User: How can a binder cover a greasy patch that has charged side chains around its rim? That is the problem posed by this target, a bacterial restriction endonuclease type IV Mrr domain-containing protein.

Target: MVPPTEPPVDIPGTRSLLDVLKSLPPEGFERASQRLLRESGFERVVVTGKSGDGGIDGNGILQVNPFVSFTVLFQCKRYAGSVSASQVRDFRGAMVGRADKGIIITTGTFTTEAMKEARRDGAPPIELVDGDTLVQMFERLELGVKPKTVYEVDETFFEEYR

Starting minibinder, 88 residues: MERMSEEEYEEYKRKLEELLERARASDDPALIEEFKELLREIAERVRELGDFIFYLKTRIFIDSVGNMEQLRRNLEAFLKQLEEWFRR

Computed backbone of the complex, before any changes:
């Protein structure tokens, strides 16, 4: 039997980070999401709501410099599928009078309609973080991942032997 | 994890410094749009490199400029923040 080049989600050692995040118990995902936000530089992160699947709603403060900060409303969702435009509209409604910026984070994706709603003309834009971007945030902070060295063939080296 | 190359950083720095010189010598409001266009390019590049937080901060600089005084102040501040980001 030939093992896969990338292991299945449930095999220890080399699972994709996104699959690990999706497999956490709800409380684990909640805590990992809060840790990510704090390590990303959000201050005073407060959870204001939780879902049964480990998603969270909350807010925090992002300092741009010593004199400028803004309040960010965020929502983390753990889905196997896609976030809809109606969910983006609901989030936009929740921002009114509460936050300067909004961020929706998902382990899944966003529908085309959701992406259009997030950038709808005449409304403040909402930043959308899909599963791939979420993984990049963890990786840049080296949270839950270790860098790995791999060797690729240097084809140029072998040119003189061909 | 990709990083911005020194060549790429120096090119953005040069463009920003040139824009700052022009902003100090002129009150031409077209410079505000030049600033915003350049920062949108930088923001998109930063997001491609996987730094969502610096992308978000760059977007805030775009939103913070509505007049020439703000342009001069934000250009100076962004140059400093870009250098700090590049060197960390």
């Amino acid at each position: 039997m030939v093992p896969p080049t990338e292991p299945p989600v449930d095999i220890p050692g080399t699972r994709s980070l996104l699959d690990v995040l999706k497999s956490l118990p709800p409380e684990g995902f909640e805590r990992a999401s809060q840790r990510l936000l704090r390590e990303s530089g959000f201050e005073r992160v407060v959870v204001t709501g939780k879902s049964g699947d480990g998603g969270i709603d909350g807010n925090g403060i992002l300092q741009v410099n010593p004199f400028v900060s803004f309040t960010v409303l965020f929502q983390c969702k753990r889905y196997a599928g896609s976030v809809s435009a109606s969910q983006v509209r609901d989030f936009r409604g929740a921002m009114v009078g509460r936050a300067d910026k909004g961020i929706i984070i998902t382990t899944g994706t966003f529908t085309t309609e959701a992406m259009k709603e997030a950038r709808r003309d005449g409304a403040p834009p909402i930043e959308l973080v899909d599963g791939d971007t979420l993984v990049q945030m963890f990786e840049r902070l080296e949270l839950g991942v270790k860098p790995k060295t791999v060797y690729e063939v240097d084809e140029t080296f072998f040119e003189e032997y061909r | 994890m990709e990083r911005m190359s020194e060549e790429e950083y120096e090119e953005y720095k040069r463009k920003l410094e040139e824009l700052l010189e022009r902003a100090r010598a002129s009150d031409d409001p077209a410079l505000i749009e030049e600033f915003k266009e350049l920062l949108r390019e930088i923001a998109e590049r930063v997001r491609e490199l996987g730094d969502f937080i610096f992308y978000l901060k760059t977007r805030i600089f775009i939103d913070s400029v509505g007049n020439m005084e703000q342009l001069r102040r934000n250009l100076e501040a962004f140059l400093k923040q870009l250098e700090e980001w590049f060197r960390r």

Advisor: It has to bury nonpolar surface while leaving the charges paired or in water. The starting binder lays its third helix against target Phe42, Leu62, Phe70 and Ile103, and forms salt bridges to target Lys101, Glu127 and Arg140. All structures here are computed, and the binding effects estimated from them have not been checked by experiment.

User: What does the binder substitution Tyr55Lys do?

Advisor: Predicted binding is about the same. Tyr55, in the third helix, hydrogen-bonds to target Arg119 and Glu127, whereas lysine makes a salt bridge to Glu127 alone, which may be an even trade. The starting design remains the parent, the best design so far and the basis for the next trial.

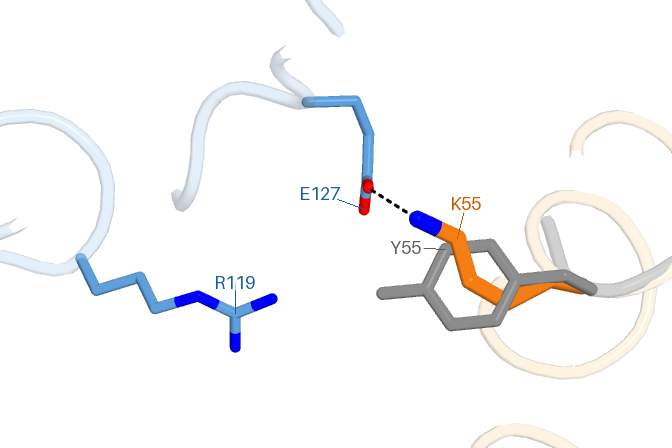
Tyr55Lys beside target Arg119 and Glu127, with the old side chain gray, the new one orange and target residues blue. Here and below, any dashes link polar atoms that lie close in one sampled model; the text goes by what most predictions agree on, which may be fewer bonds.

User: And Val46Ile?

Advisor: It leaves predicted binding essentially unchanged and is not kept. Neither side chain at this second-helix position makes lasting contact with the target. Elsewhere, binder Arg88 no longer sits near the like charge of target Arg140, with no evident benefit.

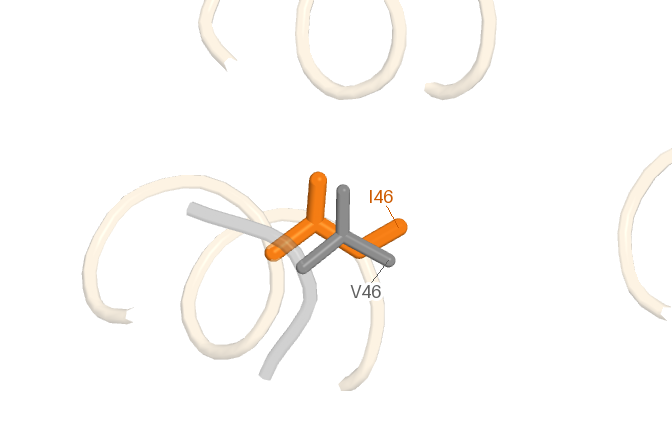
Val46Ile, with no target residue near enough to draw.

User: What about Leu49Ile?

Advisor: Predicted binding holds level, so the parent stays. Leu49, in the second helix, only grazes target Arg140. Isoleucine hydrogen-bonds to that arginine through its backbone, a kind of contact that needs no particular side chain.

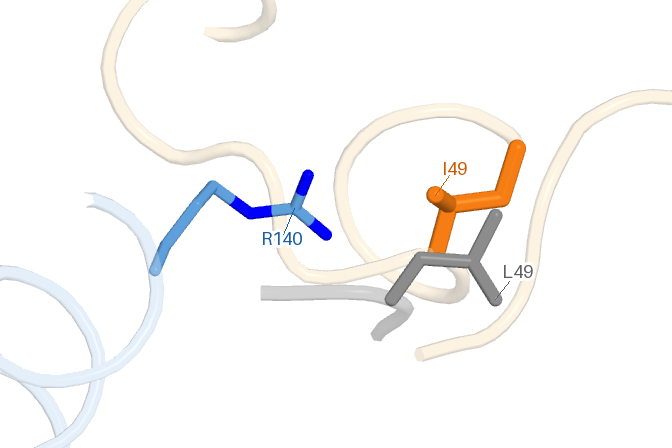
Leu49Ile next to target Arg140.

User: How does Leu56His fare?

Advisor: It is predicted to diminish binding sharply. Leu56 rests against target Leu62 and Glu127 from the third helix, and with histidine the binder cannot be placed reliably. A polar ring is probably a poor replacement for leucine on this largely nonpolar surface.

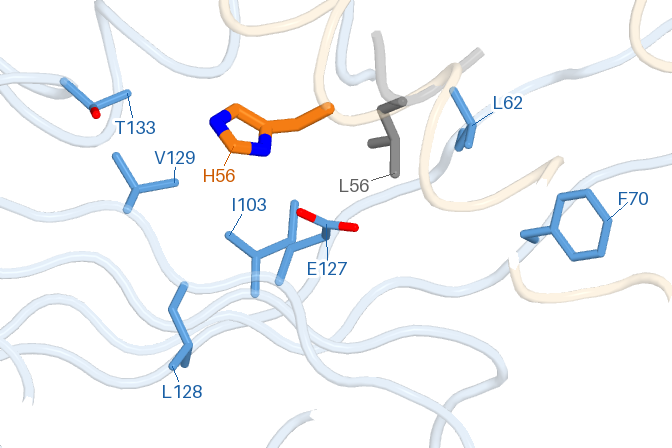
Leu56His among target residues including Leu62, Phe70, Ile103 and Glu127.

User: What happens with Ile53Thr?

Advisor: Predicted binding is weaker. Ile53, early in the third helix, lies against target Ser40 and Phe42. The variant's placement is uncertain, but threonine is smaller and carries a hydroxyl, so it plausibly covers the phenylalanine less well.

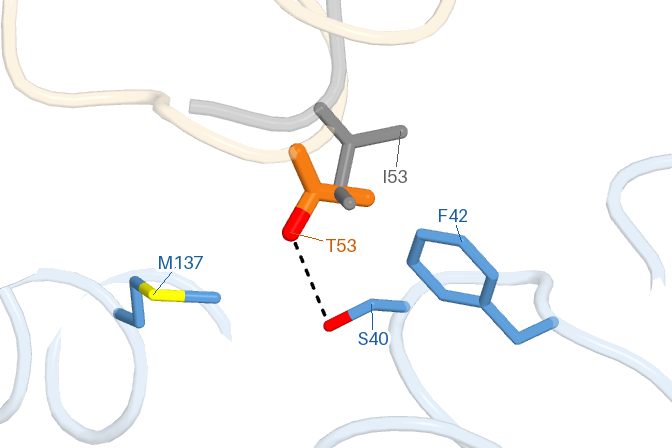
Ile53Thr with target Ser40, Phe42 and Met137.

User: And Phe61Gly?

Advisor: This is predicted to boost binding greatly, and the variant becomes the parent. Phe61, in the third helix, only brushes target Val64, and glycine makes slight contact with Val64 and Phe70. The main gains lie elsewhere: binder Lys57, Ser64 and Arg73 now meet target Val64, Val68 and Phe67, respectively. Removing the ring may let this stretch of the target settle closer to the binder.

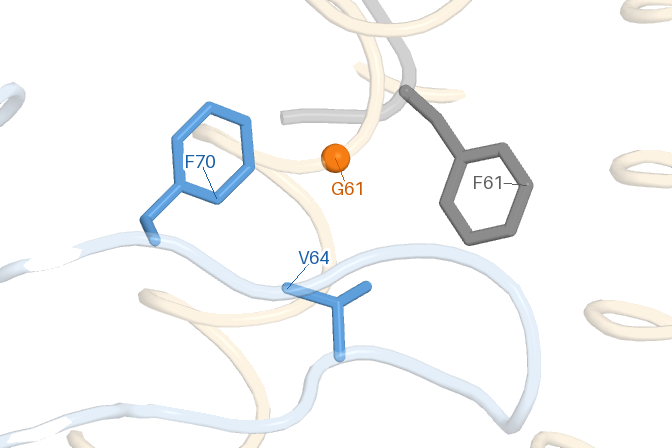
Phe61Gly near target Val64 and Phe70.

User: What does Arg47Pro do to that parent?

Advisor: Predicted binding is far weaker. Arg47 lightly touches target Leu128 in the parent, while the variant has no dependable bound arrangement. Losing so slight a contact hardly explains the drop. More likely proline, which lacks a backbone amide hydrogen, disturbs the second helix.

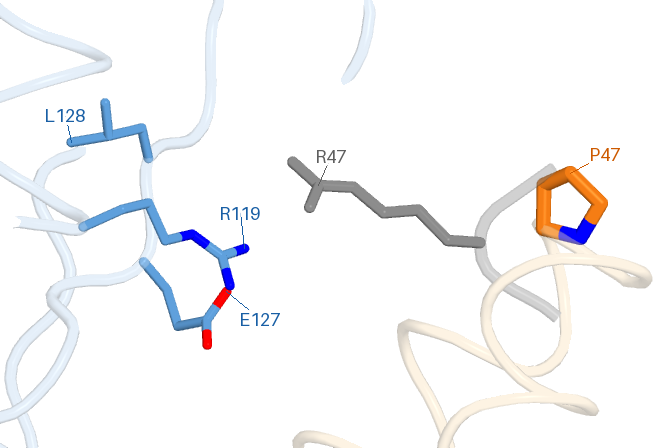
Arg47Pro overlaid on the parent's pose, with target Arg119, Glu127 and Leu128.

User: How about Gly50Tyr?

Advisor: It is expected to diminish binding severely. Gly50 sits in the loop before the third helix, just reaching target Gln136 and Arg140, and no convincing complex emerges with tyrosine. The turn may need glycine's backbone freedom or lack room for a ring.

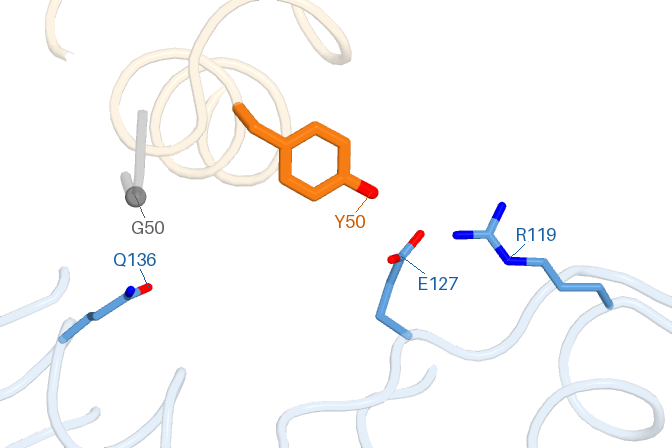
Gly50Tyr superimposed on the parent's pose, with target Arg119, Glu127 and Gln136.

User: What comes of Ile60Tyr?

Advisor: Predicted binding is much weaker. Ile60, in the third helix, nestles against target Val64, Phe70 and Lys101. The tyrosine variant cannot be positioned with confidence, so its contacts offer no explanation. One possibility is that its hydroxyl finds no partner here.

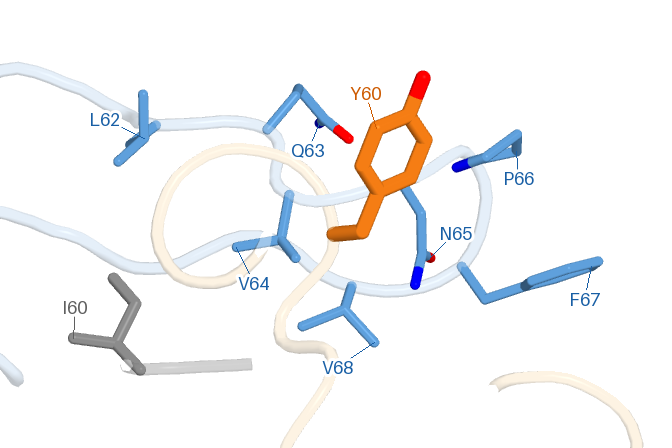
Ile60Tyr laid onto the parent's pose, beside the target stretch from Leu62 to Val68.

User: And Asp51Tyr?

Advisor: There is little change in predicted binding, and the parent stands. Asp51, in the loop, both leans on target Arg140 and forms a salt bridge with it, while tyrosine keeps only the packing. Binder Asp63 gains packing against target Lys101, and binder Ile53 loses its contact with target Met137. The salt bridge appears replaceable.

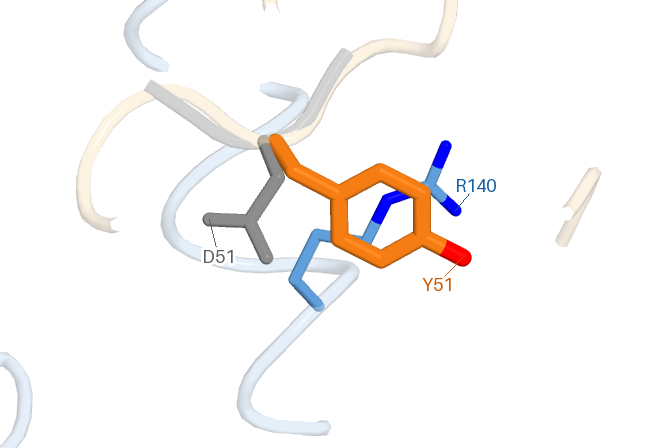
Asp51Tyr alongside target Arg140.

User: What is the effect of Asn74Trp?

Advisor: Predicted binding is comparable, so asparagine stays. From the fourth helix, Asn74 hydrogen-bonds to target Asn65, whereas tryptophan merely skims target Val64, Asn65 and Val68. Binder Ile53 again loses touch with target Met137. The ring seems to bury too little surface to help.

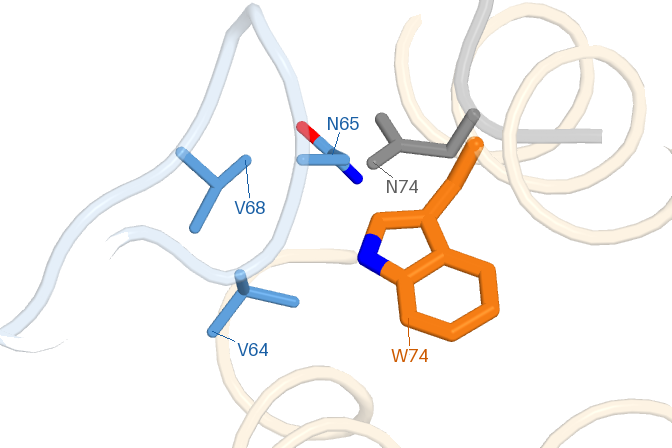
Asn74Trp with target Val64, Asn65 and Val68.

User: How does Ile60Glu compare with the parent?

Advisor: It is predicted to diminish binding. Glutamate keeps isoleucine's contacts with target Phe70 and Lys101 and adds a salt bridge to that lysine, but it loses the packing against Val64 and approaches the negative Glu127. Repulsion and the cost of pulling a charge out of water probably outweigh the new pairing.

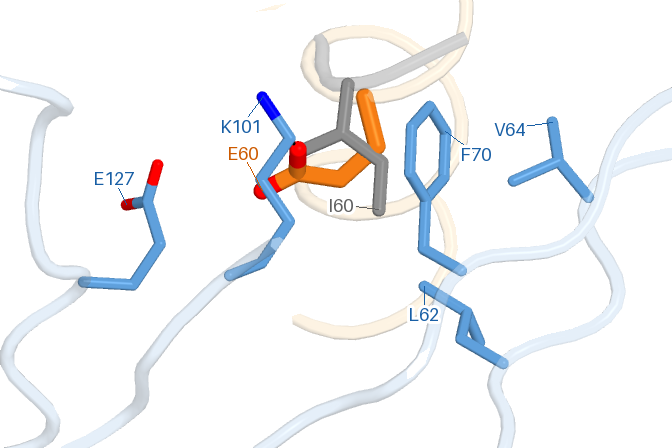
Ile60Glu amid target Leu62, Val64, Phe70, Lys101 and Glu127.

User: What about Lys57Leu?

Advisor: Modeled binding is far weaker. Lys57 lies along target Leu62 and Val64 from the third helix, and the leucine variant yields no trustworthy placement. Those nonpolar partners do not explain the loss. Perhaps a long, flexible chain with its charge in water fits where a branched one cannot.

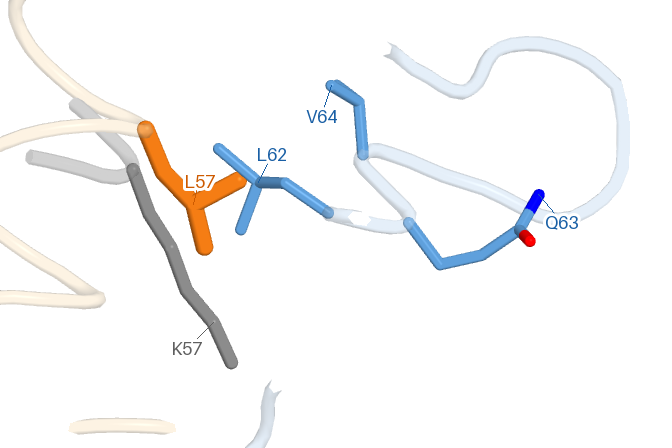
Lys57Leu beside target Leu62, Gln63 and Val64.

User: And Ile60Trp?

Advisor: Predicted binding is far stronger, making this variant the parent. Tryptophan retains isoleucine's contacts with target Val64, Phe70 and Lys101 and extends to Leu62, Val72, Ile103 and Glu127. Binder Arg47 also gains a salt bridge to target Glu127, although binder Ile53 loses target Met137. The broad indole ring seems to fill out the nonpolar face of the target's strands. Given the tyrosine result, its particular shape and polarity probably matter more than aromaticity alone.

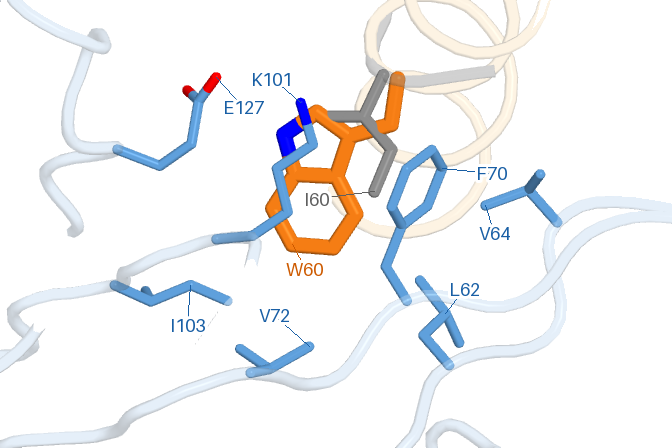
Ile60Trp with target Leu62, Val64, Phe70, Val72, Lys101, Ile103 and Glu127.

User: What does Gln81Leu do?

Advisor: Predicted binding stays much the same, and the substitution is not carried forward. Gln81, in the fourth helix, hydrogen-bonds to the backbone of target Val64 and rests against Asn65. Leucine only grazes Val64, which suggests that the glutamine's contacts contribute little overall.

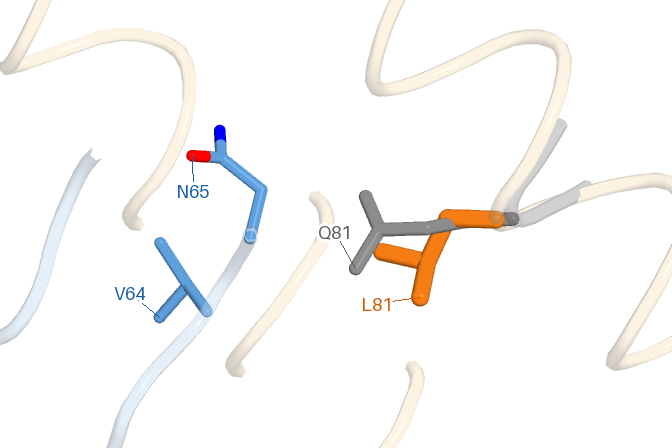
Gln81Leu near target Val64 and Asn65.

User: Which design ranks best overall?

Advisor: The one carrying Phe61Gly and Ile60Trp, whose predicted binding is far stronger than that of the start.

Its sequence: MERMSEEEYEEYKRKLEELLERARASDDPALIEEFKELLREIAERVRELGDFIFYLKTRWGIDSVGNMEQLRRNLEAFLKQLEEWFRR

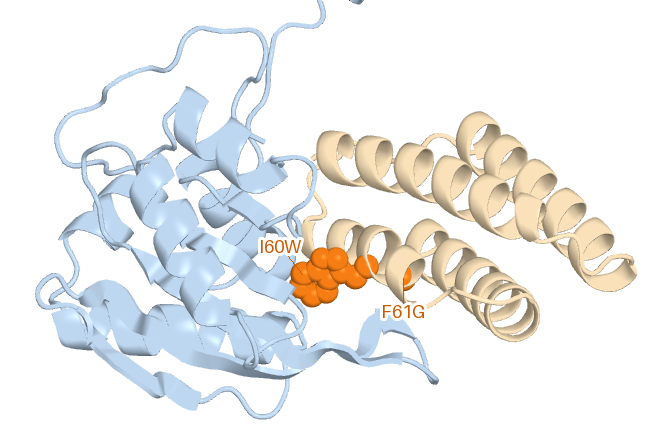
The whole final complex, with the target pale blue, the binder pale orange and side chains that differ from the start as orange spheres.

User: So what does this target want from a binder?

Advisor: The predictions favor a nonpolar face on the binder's third helix, with tryptophan at 60 spread over the target's strands, leucine at 56 against target Leu62 and isoleucine at 53 against target Phe42. They also prefer lysine to leucine at 57, and glycine to the aromatic rings tried at 50 and 61. Binder Phe52 covers target Ile103, Val129, Thr133 and Met137, and binder Asp63 pairs with target Lys101, though no trial tests either. Binder Arg47 supplies a partner for target Glu127.

Binder positions 46, 49, 51, 55, 74 and 81 tolerate the substitutions tried without gaining from them. The predictions argue against polar replacements at 53 and 56, glutamate or tyrosine at 60, and proline in the helix at 47.